Student: What surface does this nanobody cover? Its target is ATP synthase subunit delta from Staphylococcus saprophyticus.

Target: MANIAKKYAKALFDTAKDADILDDMYDEFSTINEAVQSENKKLQALDADPQKDVEQRRRFVSIVFGQTNQYLQNMLTILASNRHLGHIHEIYIAFETLYNEEHNQDYAVIESVYQLSEEELSSIEEIIKARTKLSKIMITNKINPELIGGIRVKVGTKVMDASIKNDLAQLERQFIRVK

Starting nanobody: EVQLVESGGGLVQPGGSLRLSCAASGRTFGLHPLAWYRQAPGKGRELVAGISPLLSAEYADSVKGRFTISRDNAKNTLYLQMNSLRPEDTAVYYCAARAIRRRTYSFERPGDMDYWGQGTLVTVSS

The two are predicted to dock like this:
Amino acid sequence: MANIAKKYAKALFDTAKDADILDDMYDEFSTINEAVQSENKKLQALDADPQKDVEQRRRFVSIVFGQTNQYLQNMLTILASNRHLGHIHEIYIAFETLYNEEHNQDYAVIESVYQLSEEELSSIEEIIKARTKLSKIMITNKINPELIGGIRVKVGTKVMDASIKNDLAQLERQFIRVK
Amino acid sequence: EVQLVESGGGLVQPGGSLRLSCAASGRTFGLHPLAWYRQAPGKGRELVAGISPLLSAEYADSVKGRFTISRDNAKNTLYLQMNSLRPEDTAVYYCAARAIRRRTYSFERPGDMDYWGQGTLVTVSS
Repeated sequence: MANIAKKYAKALFDTAKDADILDDMYDEFSTINEAVQSENKKLQALDADPQKDVEQRRRFVSIVFGQTNQYLQNMLTILASNRHLGHIHEIYIAFETLYNEEHNQDYAVIESVYQLSEEELSSIEEIIKARTKLSKIMITNKINPELIGGIRVKVGTKVMDASIKNDLAQLERQFIRVK
Repeated sequence: EVQLVESGGGLVQPGGSLRLSCAASGRTFGLHPLAWYRQAPGKGRELVAGISPLLSAEYADSVKGRFTISRDNAKNTLYLQMNSLRPEDTAVYYCAARAIRRRTYSFERPGDMDYWGQGTLVTVSS
């Protein structure tokens, strides 16, 4: 399952890169992912329905995704044929990983007891860039009231190690906290 | 940006039928959650029907069984087939679309919709 999603994502990534449309492909695939993610159970049901033949599943793709670029339509049609429409999200996540690697960027989740300001988040971003050598970080601030204090940072799949704890602790003491 | 233009409104007798159309601009029409809202004079906007990108439809209780929402992504058009019309269906009907990447879709509140048409008046009267 995960291996198959990675193969679909790699094929799409290489095709988009060869066609010089990688950024456009990423934007469009992320749009597809957002549009379908809340209804993945409907896709899984379509895959599993023995009363839907391959032509009906392909027709569904044509109706719903017919305005997407041809490379995405081709992949989605293959997914429909193989009863794999329920894997679109997994394929997107694998594609996004390849895209982020290509652009030297990643996501960061910052957990804190209270909502951080834009200035505080910008300061944390600079520490993360300096430690990870990433050129771009997409930051999300999540409130975690179970933290005893301080800030917890996860970049991609890694929780930041002890080597940066002092930097984050120093920065946190500089944040303005009234009361 | 999505631009929406409604048509098909007019005067109809109780028990009659109308079909509203909403022409849309935009390359990604098929991926937007879409809805019909209506606003009677002096009232707020209320949901009539919504349709997801995966073609799941929902309806206000007051119109279930009488109205049918549908979309034709090849023509960038949203439809509302209104049958068995009643005087209380008299309102300005609005086509609305939600941005694709905001969050999971919802049709419960007008504030959840990002793009609106100008409206088309439907009057049900003898």

Tutor: It covers a mostly helical patch where nonpolar side chains lie among polar and charged ones. All structures and outcomes here are computed, not measured.

Student: The first mutation is R101G, in CDR3. The arginine only grazes target S30, T31 and E34. What happens?

Tutor: The modelled interaction gets stronger, so this becomes the parent, the design that later mutations build on. Glycine just brushes E34. Perhaps the long side chain costs more to accommodate than it contributes.

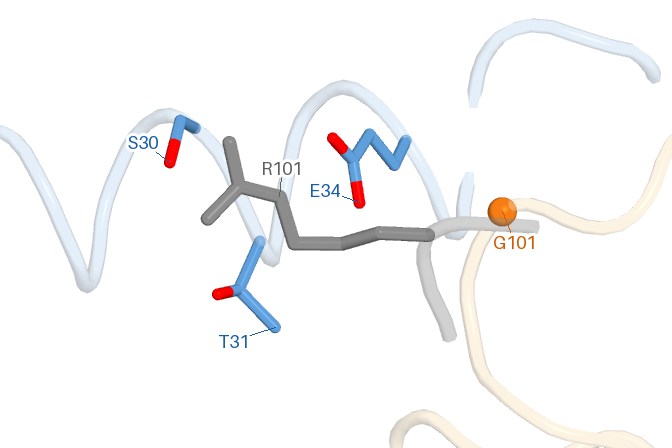
R101G beside target S30, T31 and E34, with the old side chain gray, the new orange and target residues blue. These views use one predicted model apiece and draw its polar contacts as dashes; only those that persist from model to model count as bonds in the text.

Student: In CDR1, L31 rests against target T31, I32, A35 and F65. What about L31E?

Tutor: It is predicted to bind far worse. No reliable pose emerges, but burying a charge in this largely nonpolar spot is probably costly.

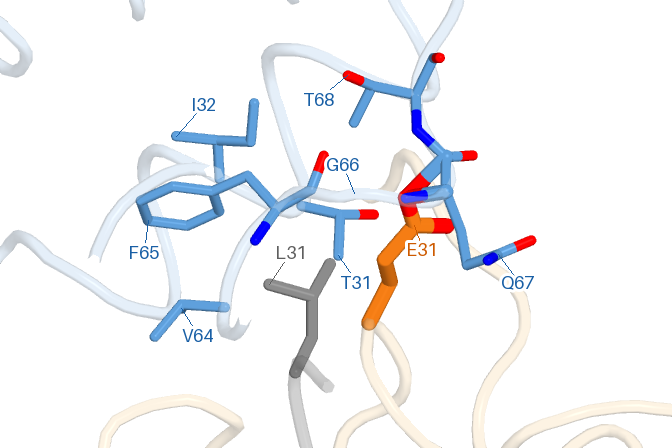
L31E with target residues including T31, I32, V64 and F65.

Student: And L31S, at that same spot?

Tutor: The modelled interaction gets much weaker, and the binder's placement is again uncertain. Serine is likely too small and polar to replace leucine.

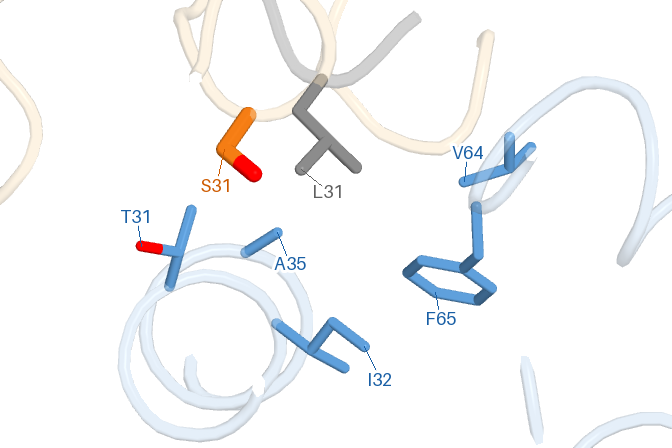
L31S with target T31, I32, A35, V64 and F65.

Student: L55, in CDR2, leans on target V64. How does L55N fare?

Tutor: Predicted binding is far worse. Asparagine finds no lasting contact and the pose shifts, with binder L31 leaving target T31, I32 and A35 for E28 and T68. The nonpolar contact with V64 may keep the binder aligned.

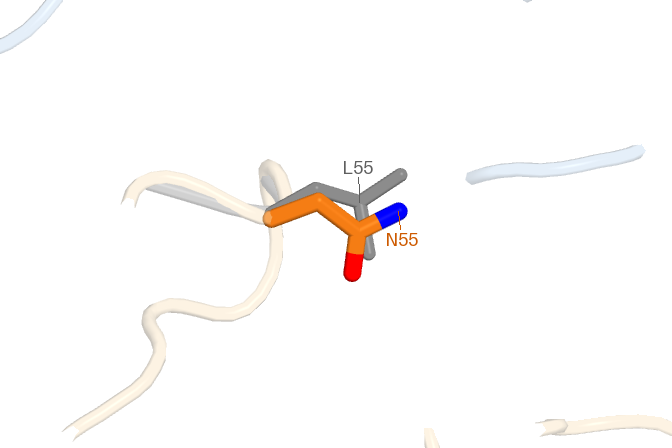
L55N, with the old binder laid onto the new pose.

Student: What does G101Y do, where glycine skims target E34?

Tutor: It weakens the modelled interaction. Tyrosine hardly reaches E34 either, and although binder P53 gains contact with target A35, binder I100 loses E34 and A35. Bulk here seems to disturb the neighbouring residue.

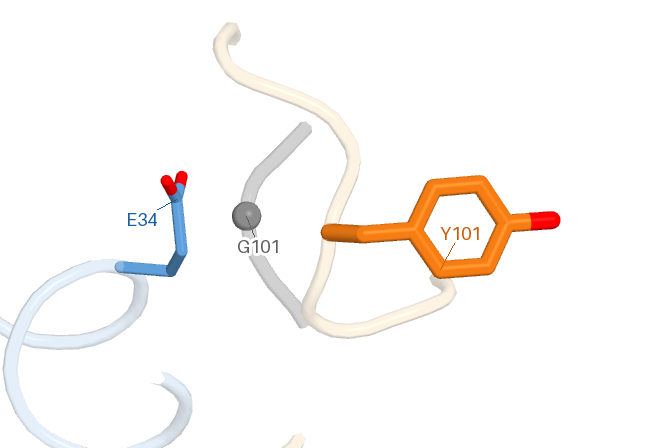
G101Y beside target E34.

Student: S56, in CDR2, hydrogen-bonds to target E39 and K42 and lies against the lysine. What about S56D?

Tutor: That design is predicted to bind much worse. Aspartate forms a salt bridge with K42, but binder S52 loses its hydrogen bond to E39. A negative charge near that glutamate probably outweighs the gain.

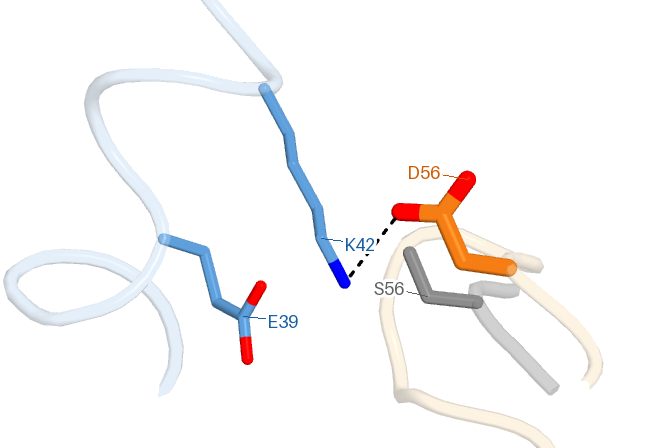
S56D with target E39 and K42.

Student: Nearby, L54 sits against target E39, L43 and F60. What follows from L54V?

Tutor: The modelled interaction gets weaker. Valine touches E39, K42 and F60 but misses L43, suggesting it is too short. Hydrogen bonds also vanish from binder G30 and N76 to target Q67, and from binder S52 to E39.

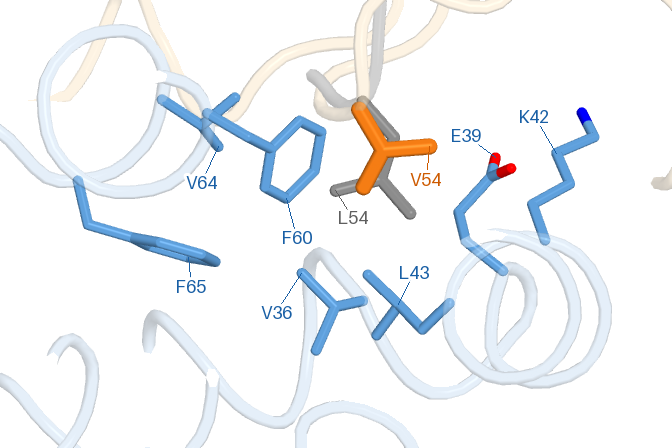
L54V with target residues including E39, K42, L43 and F60.

Student: Y105, in CDR3, has no consistent target contact in the parent. And with Y105T?

Tutor: It is predicted to bind better and becomes the parent. Threonine settles against target S38, so a compact side chain may fit this loop more easily than a ring.

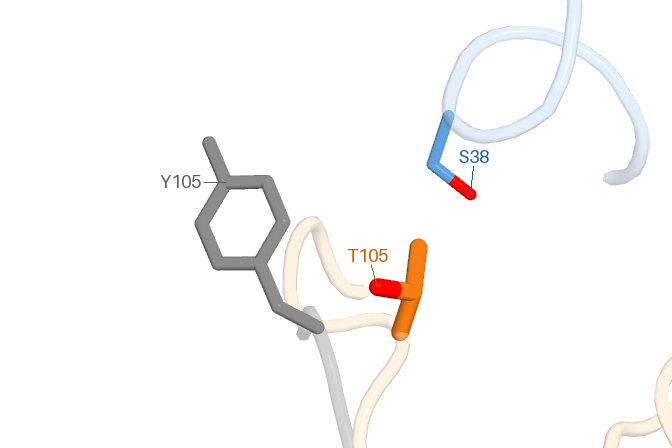
Y105T beside target S38.

Student: L31 still contacts target T31, I32, A35 and F65. How about L31Q?

Tutor: The modelled interaction is far weaker. Glutamine keeps T31 and A35 but loses I32 and F65, hydrophobic partners that presumably suit an amide poorly.

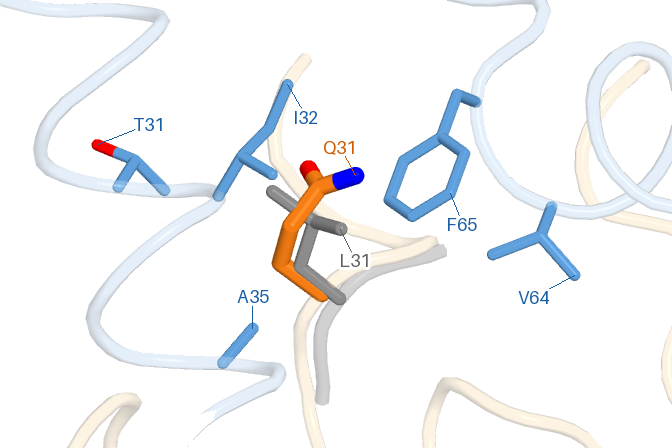
L31Q with target T31, I32, A35, V64 and F65.

Student: And L31N, putting a shorter amide in that leucine's place?

Tutor: It too is predicted to bind far worse. Asparagine keeps only T31 and A35. Binder P53 and L54 pick up target A35 and V36 respectively, while binder I100 loses T31. Since asparagine is near leucine in size, polarity is the likelier problem.

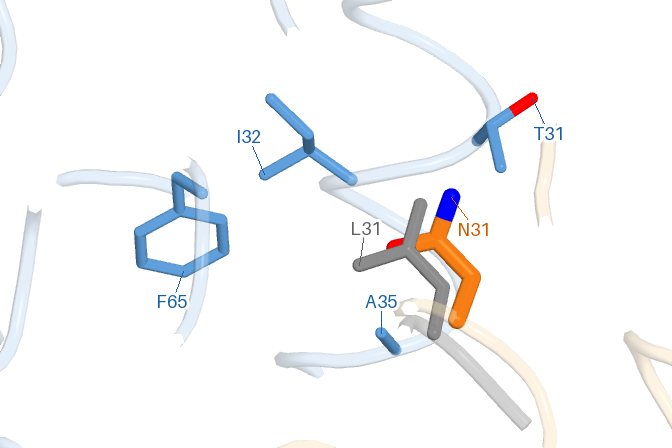
L31N with target T31, I32, A35 and F65.

Student: S52, in CDR2, hydrogen-bonds to target E39. What does S52R give?

Tutor: A much weaker modelled interaction. Despite its opposite charge, arginine holds on to neither E39 nor any other target residue. The pose moves, taking binder L31 from target T31, I32 and A35 to E28 and T68. There is probably no room for so long a side chain.

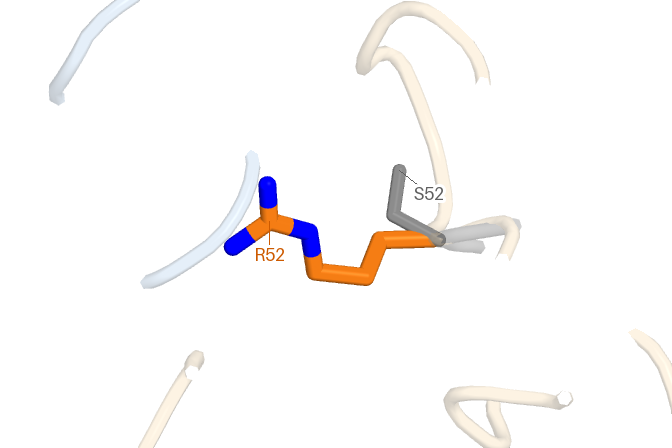
S52R, with the old binder laid onto the new pose.

Student: R27, in CDR1, lightly touches target E28 and Q67. What about R27Q?

Tutor: Predicted binding is about the same, and the parent stays. Glutamine merely grazes Q67, so this position looks peripheral.

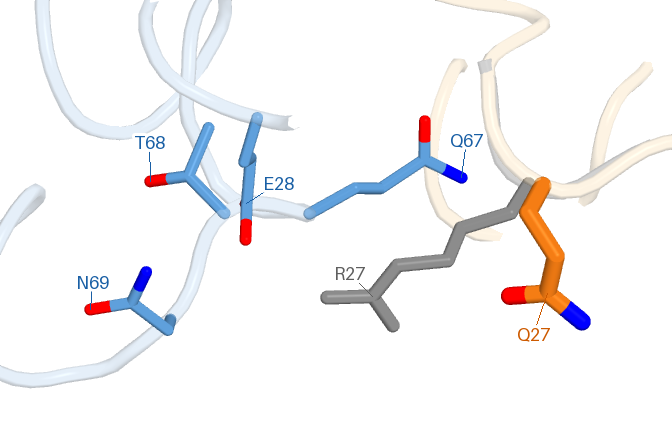
R27Q with target E28, Q67, T68 and N69.

Student: In this parent, S56 hydrogen-bonds only to target K42. How does S56D do here?

Tutor: It is predicted to bind worse. The salt bridge to K42 forms, but aspartate sits close to the negative target E39, and binder S52 again loses its bond there. That supports repulsion as the explanation.

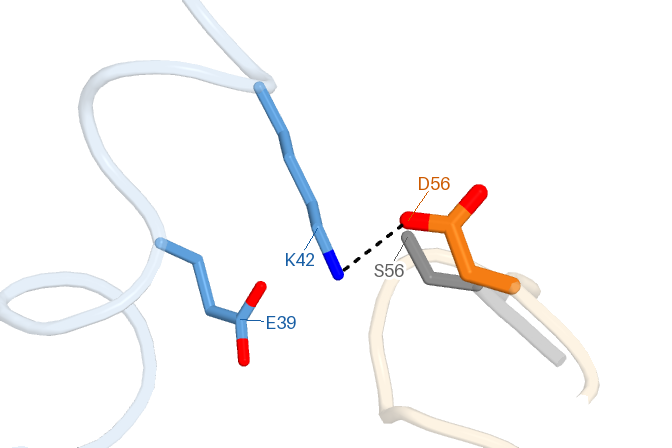
S56D beside target E39 and K42.

Student: L54 now contacts target E39, K42, L43 and F60, with a backbone hydrogen bond to K42. And L54I?

Tutor: The modelled interaction is essentially unchanged, so leucine stays. Isoleucine touches the same residues plus target V36, though the backbone bond goes and binder L31 loses target F65. Unlike valine, it appears large enough for the site.

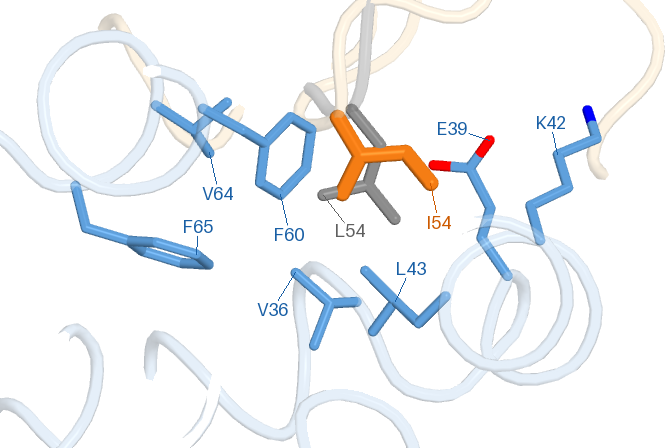
L54I with target residues including V36, E39, K42, L43 and F60.

Student: I100, in CDR3, lies against target T31, E34 and A35. What happens with I100M?

Tutor: This design is predicted to bind far worse. Methionine retains T31 and E34 but loses A35, which binder P53 now contacts. Isoleucine's stiffer, branched shape may suit the helix, though the contacts hardly explain so large an effect.

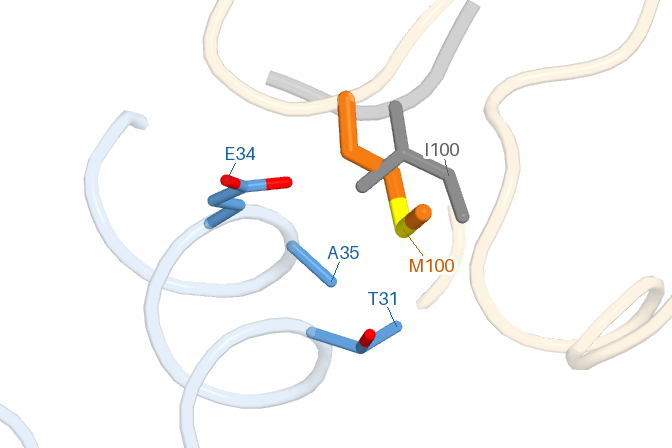
I100M with target T31, E34 and A35.

Student: P53, in CDR2, only brushes target A35, E39 and V64. What about P53V?

Tutor: The modelled interaction gets stronger, making this the parent. Valine's own contacts remain light, now including target V36. New hydrogen bonds join the backbone of binder L54 to E39, and framework N73 to the backbone of V64. Replacing proline may let the loop settle more favorably.

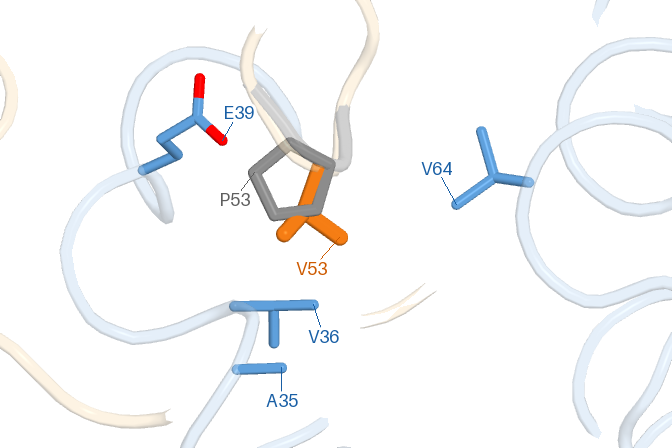
P53V with target A35, V36, E39 and V64.

Student: G30, in CDR1, scarcely meets target V64. How does G30L fare?

Tutor: It is predicted to bind worse, so glycine stays. Leucine only skims target Q67. Binder V53 gains contact with target A35 and binder N73 a backbone bond to Q67, but binder L54 loses its backbone bond to E39, and binder I100 and T105 lose target T31 and S38 respectively. The added bulk may nudge the loops out of place.

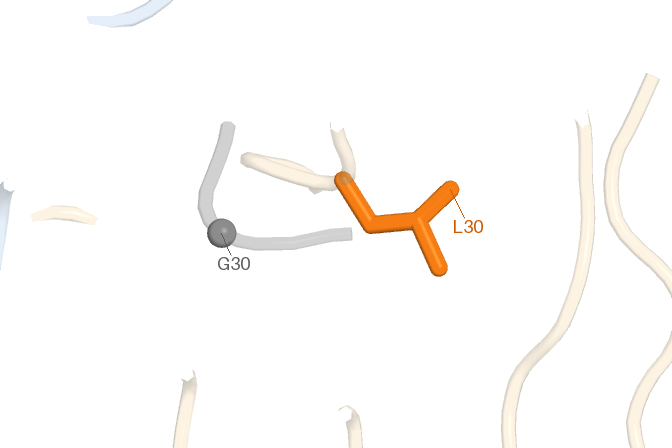
G30L, with the old binder laid onto the new pose.

Student: Which design is best overall?

Tutor: P53V+R101G+Y105T, which is predicted to bind far better than the start and has a confidently modelled interface.

Its sequence: EVQLVESGGGLVQPGGSLRLSCAASGRTFGLHPLAWYRQAPGKGRELVAGISVLLSAEYADSVKGRFTISRDNAKNTLYLQMNSLRPEDTAVYYCAARAIGRRTTSFERPGDMDYWGQGTLVTVSS

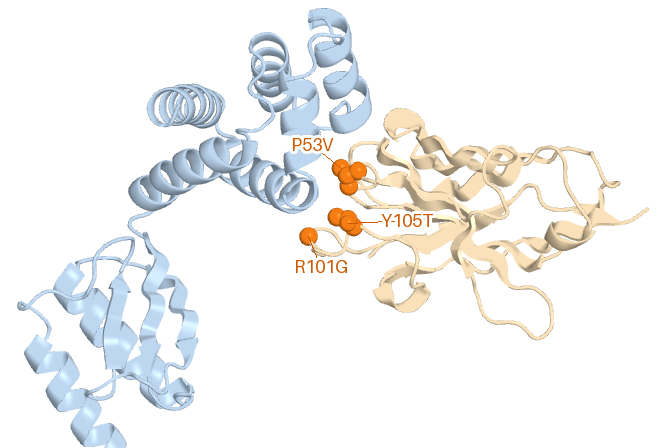
The final complex, with the target pale blue, the binder pale orange and side chains that differ from the start as orange spheres.

Student: So what does this target want from a binder?

Tutor: The predictions favor hydrophobic side chains on its helices: L31 against target T31, I32, A35 and F65, leucine or isoleucine at 54 against L43 and F60, L55 against V64, and I100 against T31, E34 and A35. Around these, the binder's small, neutral S52 and S56 hydrogen-bond to target E39 and K42, its N73 to the backbone of I63 and V64, and its R103 to Q37.

They also favor glycine at binder positions 30 and 101, valine at 53 and threonine at 105. They argue against polar residues at 31, asparagine at 55, valine at 54, methionine at 100, and arginine at 52 or aspartate at 56, even with an opposite charge nearby.